Nanobody substitutions against an Actinomycetes toxin

The binder, a 124-residue nanobody, covers a surface of an Actinomycetes toxin formed by the N-terminus, one side of a helix, and neighboring strands and loops. Measured binding data have no role here: every structure and outcome is a prediction. Residues are numbered sequentially along each chain, not by an antibody scheme.

Target sequence: MEVKDSALKHGVRPEDIRHALVNVIIVHFFDDYRMVVGPARDGSLLEVAVNRSSEVIHAMPVRPKFLRRK

Starting binder: EVQLVESGGGLVRAGGSLRLSCAASLRYLSSVLWDFGWFRQDPGKEREFVAAIRWDDGSTSYPDSVKGRFTISKDNARNAVYLQMNNLKPEDTAVYYCAVGRVITRDSKVYNYWGQGTQVTVSS

The two are predicted to dock like this:
């Protein structure tokens, strides 16, 4: 899993990013990336952005705007 | 209740071509789109990323080792993906697996469902 430095600035560990990507509950589509919502290992929800090159560019505790159902 | 069925493997001489197919049932059983990947594995080693395709826009990704030789494609009507493998080399010998996940990624541990695998053997 390729994780950019920008994705690590909020203190989310790579292991929790992987856990969220395996257990995705919501996907939001944007032109240049996808924002997914999934749990860290402790069950807390993360937002994780993955670009078209399959790099993780952003990860942090989920903001409410990304919890809306599709 | 996702089923992936790979086919098209076999024995081929170096420089030859093969086309792998992967048929999936998940599209008809779910309102959620899934992206497809191809991986390959030698015994005792971790699965190696080979190709991925984003189902919504058809964007593709390849490692340098196969870029220009392998092409992933999709068929929406048949709910299938294909891997065209050209100019095959002995180092391409492996079991090839089709996989689906919620995002395309080079990390095999992120994919949710896997096929049974199909053997590709490239003789010198």
């Amino acid at each position: 899993m390729e994780v950019k430095d920008s994705a690590l600035k909020h203190g989310v560990r790579p292991e929790d990013i992987r856990h969220a990507l395996v257990n995705v509950i919501i996907v939001h589509f944007f032109d240049d990336y996808r924002m997914v919502v999934g749990p860290a290992r402790d069950g807390s929800l993360l937002e994780v952005a993955v670009n078209r090159s399959s790099e993780v560019i952003h990860a942090m505790p989920v903001r409410p705007k990304f919890l809306r159902r599709k | 209740e996702v089923q992936l069925v790979e086919s098209g493997g076999g024995l081929v001489r170096a420089g030859g071509s093969l086309r792998l197919s992967c048929a999936a049932s998940l599209r008809y059983l779910s309102s959620v789109l899934w992206d497809f990947g191809w991986f390959r594995q030698d015994p005792g080693k971790e699965r190696e990323f080979v190709a991925a395709i984003r189902w919504d826009d058809g964007s593709t990704s390849y490692p340098d080792s196969v870029k220009g030789r392998f092409t992933i494609s999709k068929d929406n009507a048949r709910n299938a993906v294909y891997l065209q493998m050209n100019n095959l080399k002995p180092e391409d010998t492996a079991v090839y697996y089709c996989a689906v996940g919620r995002v395309i990624t080079r990390d095999s541990k992120v994919y949710n469902y896997w096929g049974q695998g199909t053997q590709v053997t490239v003789s010198s």

Each variant is compared with the template, the best design so far, from which it is made.

1. Ser59Val + Asp107Pro is predicted to weaken binding to the target. The binder loses a hydroxyl in CDR2 and trades a CDR3 charge for a rigid ring. Neither this variant nor the starting design can be placed reliably on the target, so contacts cannot explain the result.

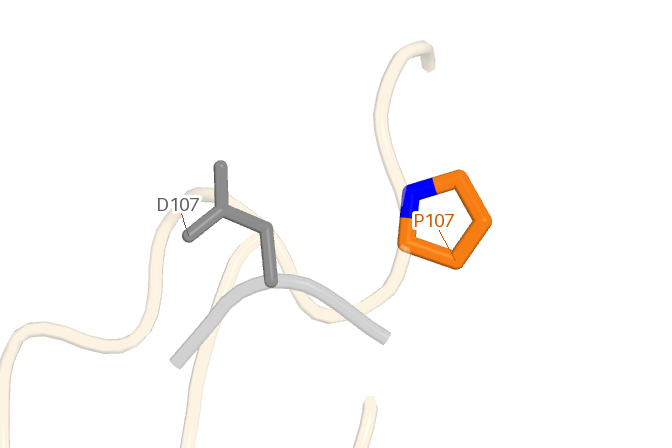
Asp107Pro, with the old binder laid onto the new pose, the old side chain gray and the new one orange; target residues, blue in close-ups, are too distant to appear. Throughout, dashed lines are the polar contacts of just the one model drawn; the discussion ignores those that don't recur across predictions.

2. Variant Ile104His behaves as an improved binder in the model and becomes the template. A definite pose emerges, with His104 in CDR3 hydrogen-bonding to the backbone of target Arg52 and resting against target Arg52 and Ser54. A polar ring probably suits this spot better than isoleucine, whose side chain cannot hydrogen-bond.

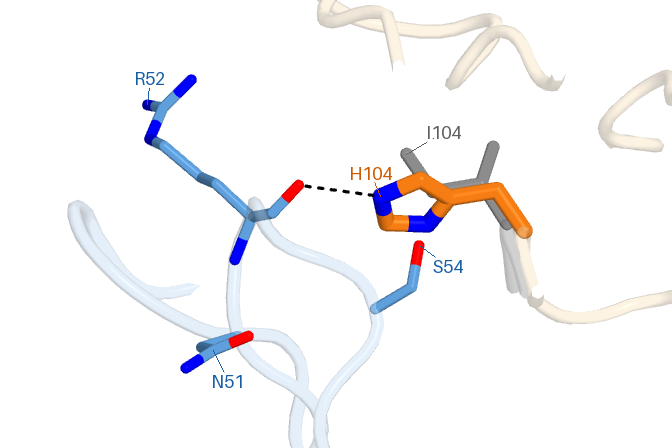
Ile104His beside target Asn51, Arg52 and Ser54.

3. For Arg54Phe, the prediction is greatly reduced binding. Binder Arg54, in CDR2, lies against target Arg34, close to the positive charges of both that residue and target Arg52. Removing the repulsion looks helpful, yet the variant has no reliable pose, which these contacts do not explain.

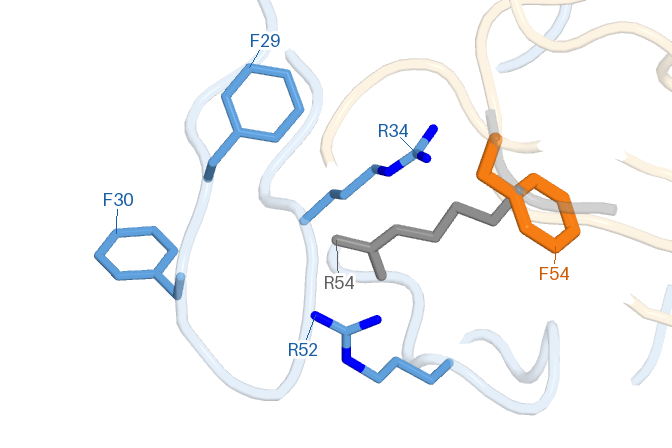
Arg54Phe with target Phe29, Phe30, Arg34 and Arg52.

4. Asp35Glu is predicted to weaken binding sharply. Binder Asp35, in CDR1, forms a salt bridge with target Arg34. Glutamate keeps the charge, but the pose becomes uncertain, suggesting that the site cannot accommodate an extra methylene.

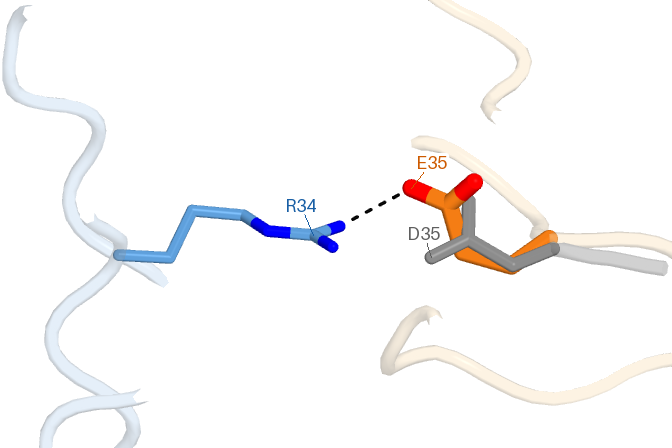
Asp35Glu with target Arg34.

5. Variant Arg54Ile + Arg102Gln + Asp107Asn + Asn112Gln is modelled as a severely compromised binder, with no settled pose. In the template's CDR3, Arg102, Asp107 and Asn112 hydrogen-bond to the target backbone at Val24, Met1 and Val22 respectively, and Asp107 pairs with target Arg18. Disturbing this network may be costly, but binder position 54 changes too, and no single substitution can be blamed.

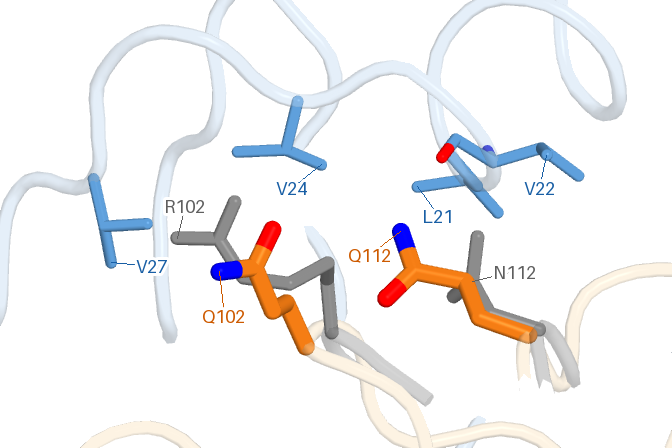
Arg102Gln and Asn112Gln, laid onto the template's pose, with target Leu21, Val22, Val24 and Val27.

6. For Arg54Tyr + Asp57Glu + Asp107Trp + Val110Gly, predicted binding falls steeply. In the template, Asp57 and Asp107 form salt bridges with target Arg52 and Arg18, while Arg54 and Val110 touch target Arg34 and Leu21. The variant alters all these side chains and cannot be placed reliably, leaving their separate effects unknown.

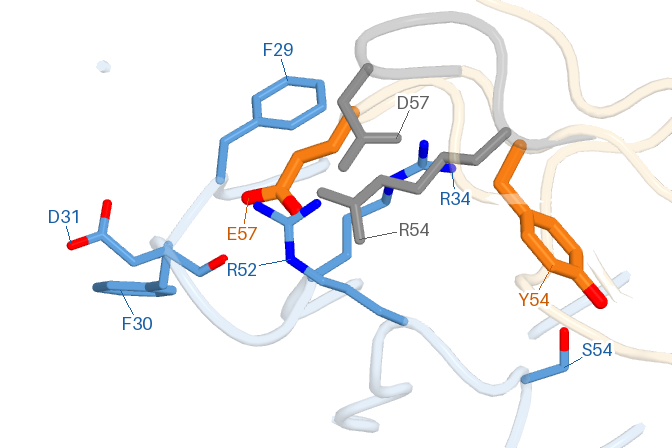
Arg54Tyr and Asp57Glu, laid onto the template's pose, near target Phe29, Asp31, Arg34 and Arg52.

7. Lys109Ile is expected to weaken binding greatly. Binder Lys109, in CDR3, rests against target Arg18, whereas isoleucine gives no dependable pose. A long, flexible side chain with a polar tip may suit this position better than a branched hydrocarbon.

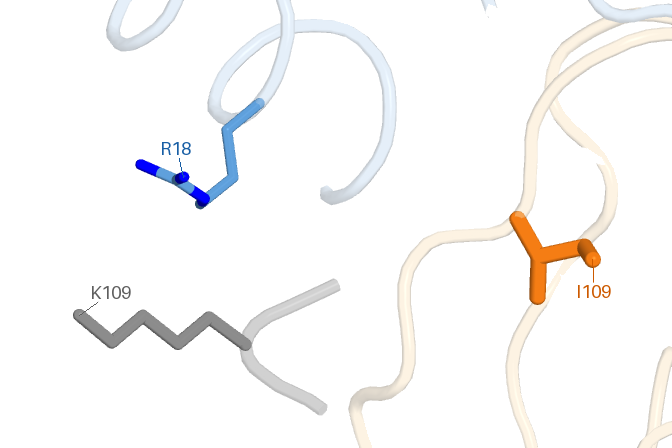
Lys109Ile, laid onto the template's pose, with target Arg18.

8. Variant Asp56Asn behaves as a much poorer binder in the model. Binder Asp56, in CDR2, touches target Phe29 and forms a salt bridge with target Arg34. Asparagine is similar in size but neutral, so the missing charge probably accounts for the loss of a defined pose.

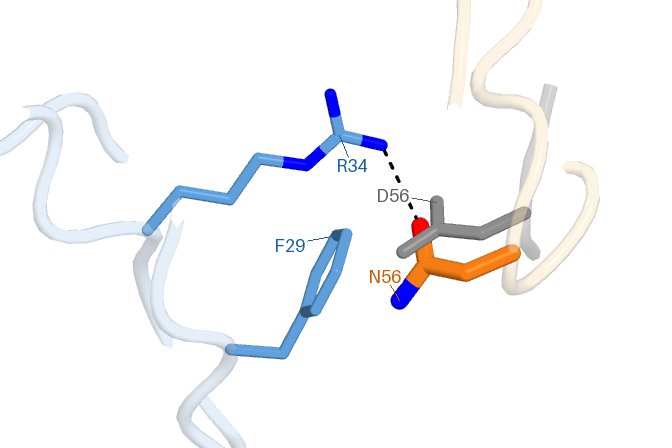
Asp56Asn with target Phe29 and Arg34.

9. For Arg102Ser + His104Tyr, the prediction is reduced binding, with an uncertain pose. Serine probably cannot reach target Val24 as binder Arg102 does, and tyrosine may not reproduce the hydrogen bond from binder His104 to the backbone of target Arg52. Either change could be responsible.

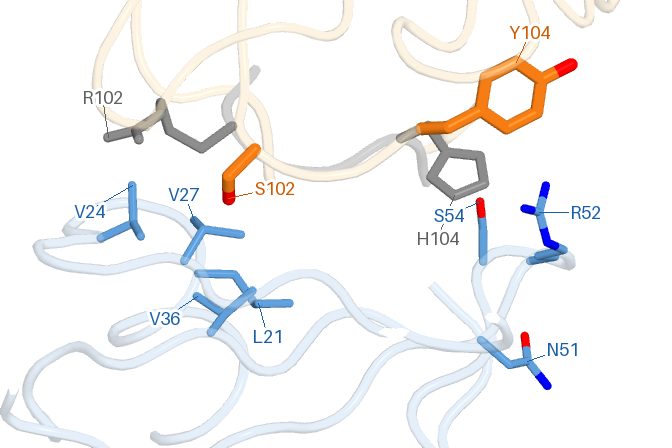
Arg102Ser and His104Tyr near target Val24, Val27, Arg52 and Ser54.

10. Asp57Ser is predicted to weaken binding severely. Binder Asp57, in CDR2, forms a salt bridge with target Arg52. Serine is polar but uncharged, and no clear pose remains, suggesting that this template depends on the charge pair.

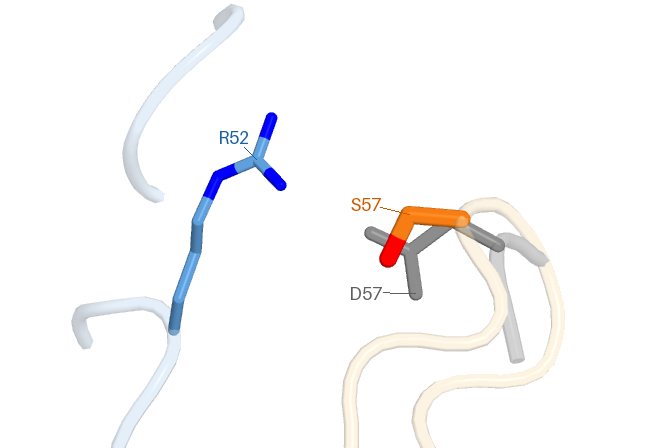
Asp57Ser with target Arg52.

11. Variant Val110Thr is modelled as a far weaker binder. Binder Val110, in CDR3, sits against Leu21 on the target helix. Threonine swaps a methyl for a hydroxyl and the pose becomes unreliable, perhaps because this particular template needs a fully nonpolar contact there.

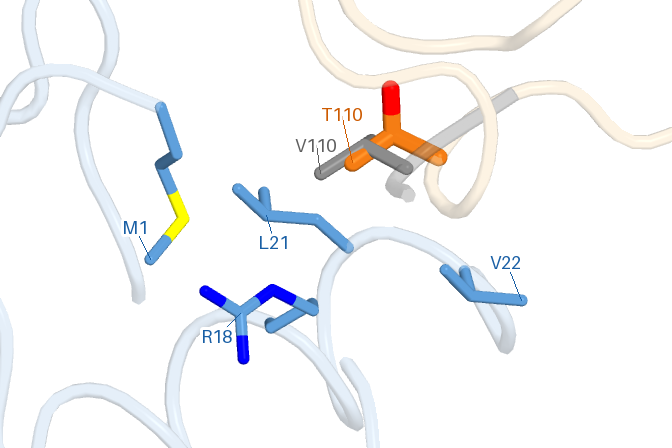
Val110Thr with target Met1, Arg18, Leu21 and Val22.

12. For Arg54Lys + Ser59Arg + Lys109Arg + Val110Ile, computed binding drops sharply, and no pose stands out. The changes facing target Arg34, Arg18 and Leu21 are conservative, while binder Ser59, which only grazes target Arg52, becomes large and positive. Added repulsion is a plausible cause, but it is not tested alone.

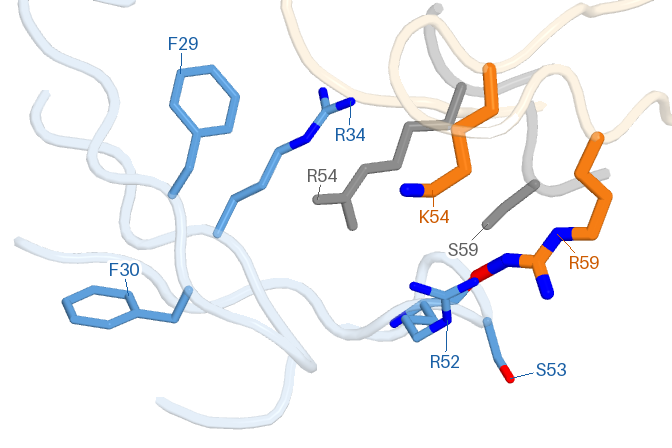
Arg54Lys and Ser59Arg near target Phe29, Arg34, Arg52 and Ser53.

13. Asp57Thr is predicted to weaken binding greatly. Like serine, threonine cannot keep the salt bridge with target Arg52, and the binder's placement is again uncertain. Both results suggest that a hydroxyl is a poor replacement for this carboxylate.

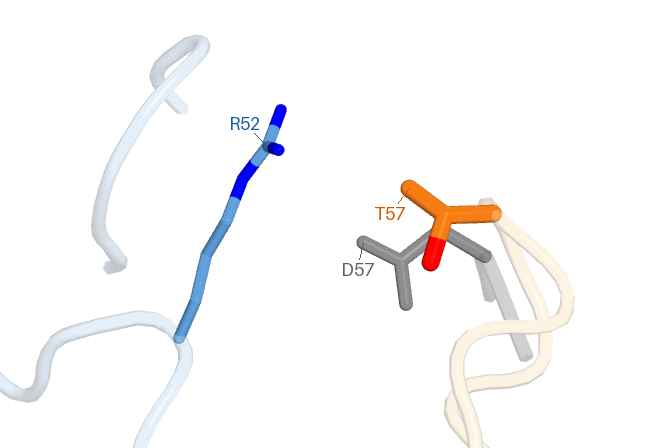
Asp57Thr with target Arg52.

14. Variant Ser31Gly + Arg54Phe + His104Ala + Lys109Arg behaves as a greatly improved binder in the model and becomes the template. Binder Phe54 lies against target Arg34 and Arg52, offering an aromatic face where there was a repelling charge. Binder Ala104 makes a backbone hydrogen bond to target Ser54 in place of histidine's bond to target Arg52. Binder Arg109 keeps the contact with target Arg18 despite their like charges, and position 31 in CDR1 has no persistent contact before or after. Target Arg52 also gains a salt bridge with binder Asp56 and firmer contact with binder Ser59, while binder Ser61 meets target Ser53. Since Arg54Phe alone fares badly, the gain seems to need the combination; the smaller Ala104 may let CDR2 settle around target Arg52.

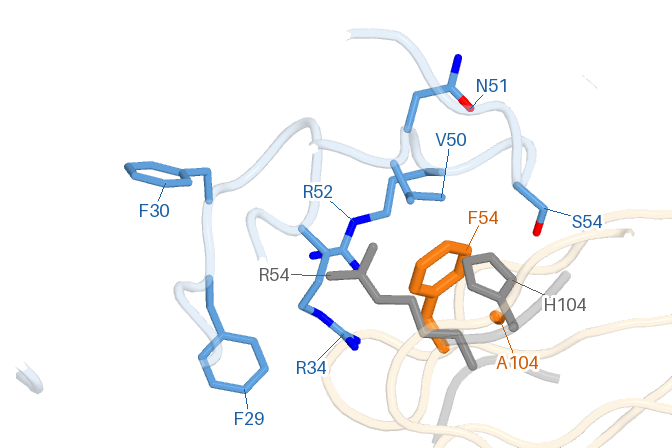
Arg54Phe and His104Ala near target Phe29, Arg34, Val50, Arg52 and Ser54.

15. For Phe54Trp + Asp107Glu, the prediction is much weaker binding. Binder Trp54 reaches target Tyr33, Val50 and Asn51 as well as Arg34 and Arg52. Binder Glu107 keeps the salt bridge with target Arg18 and adds a hydrogen bond to the backbone of target Met1. However, binder Asp56 loses its bridge to target Arg52, and binder Ser61 loses its contact with target Ser53 and hydrogen bond to target Ser54. The larger ring may displace CDR2, though the glutamate could also contribute.

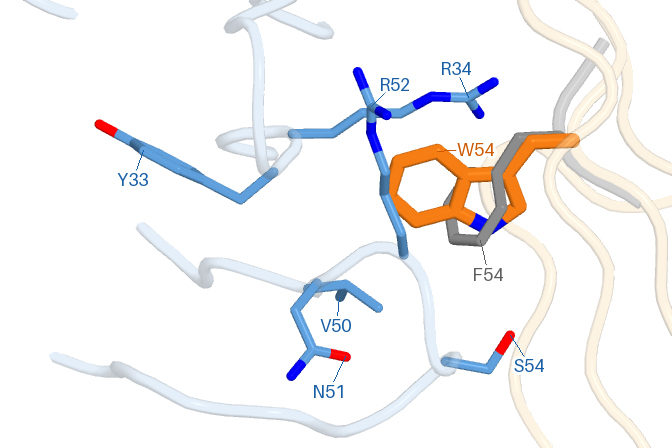
Phe54Trp with target Tyr33, Arg34, Val50, Asn51, Arg52 and Ser54.

16. Asp57Val + Val110Tyr is expected to weaken binding. Binder Val57 still touches target Arg52 but cannot form a salt bridge, and binder Asp56 and Ser59 lose their hold on that arginine. Binder Tyr110 trades target Val22 for Met1, which also gains contacts with binder Val103, Thr105 and Asp107. These additions apparently do not make up for the losses around target Arg52.

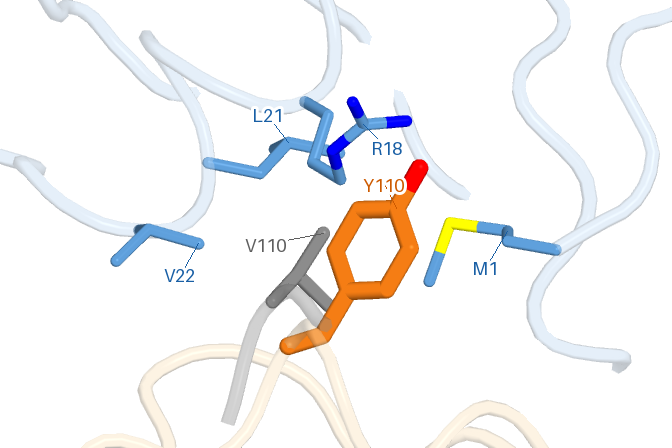
Val110Tyr with target Met1, Arg18, Leu21 and Val22.

17. For Arg106Lys + Val110Thr, the prediction is enhanced binding, and both substitutions are kept. In CDR3, Lys106 stays against target Glu2 and Ser54, exchanging arginine's hydrogen bond to the backbone of target Ser53 for a salt bridge with Glu2. Binder Thr110 touches target Arg18 and Leu21 but no longer Val22. The new salt bridge may outweigh losses elsewhere, including the hydrogen bond from binder Arg102 to target Val24. Neither substitution is isolated on this template, but the contrast with variant 11 suggests that threonine's effect depends on its surroundings.

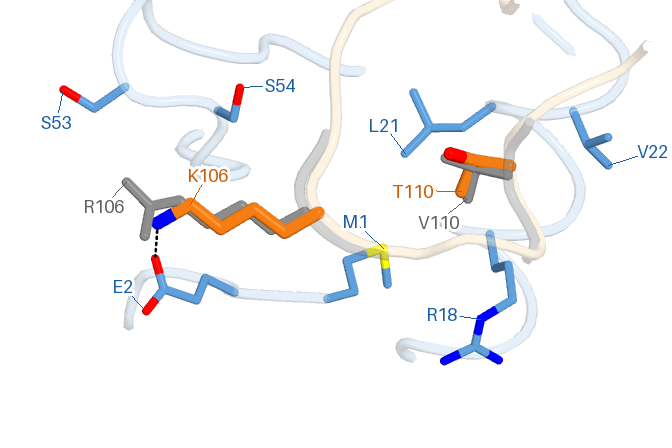
Arg106Lys and Val110Thr near target Glu2, Arg18, Leu21, Val22, Ser53 and Ser54.

Variant 17 is the best design overall, with a confidently modelled interface and far better predicted binding than the start. Its net changes are Ser31Gly + Arg54Phe + Ile104Ala + Arg106Lys + Lys109Arg + Val110Thr.

Final binder: EVQLVESGGGLVRAGGSLRLSCAASLRYLSGVLWDFGWFRQDPGKEREFVAAIFWDDGSTSYPDSVKGRFTISKDNARNAVYLQMNNLKPEDTAVYYCAVGRVATKDSRTYNYWGQGTQVTVSS

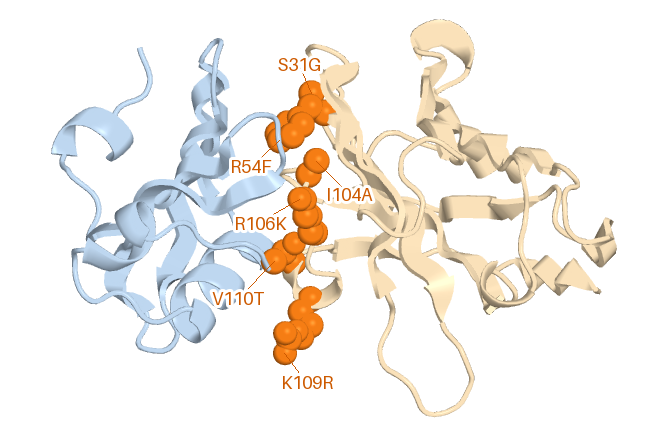
The final complex, with the target pale blue, the binder pale orange and side chains that differ from the start as orange spheres.

The predictions favor short acidic side chains facing the target's arginines: binder Asp35 and Asp56 for Arg34, Asp56 and Asp57 for Arg52, and Asp107 for Arg18. They favor phenylalanine at binder position 54, against target Arg34 and Arg52, but only in a combination that includes alanine at 104, whose backbone bonds to target Ser54. Elsewhere in CDR3, the preferred design pairs Lys106 with target Glu2, lays long side chains at 102 and 109 against target Val24 and Arg18, puts a compact residue at 110 against target Leu21, and bonds Asn112 to the backbone of target Val22.

On the binder, the predictions argue against neutralizing Asp56 or Asp57, lengthening Asp35, or placing isoleucine at 109. Less certainly, they disfavor tryptophan at 54 and tyrosine at 110, both seen in variants that add contacts while loosening the hold on target Arg52.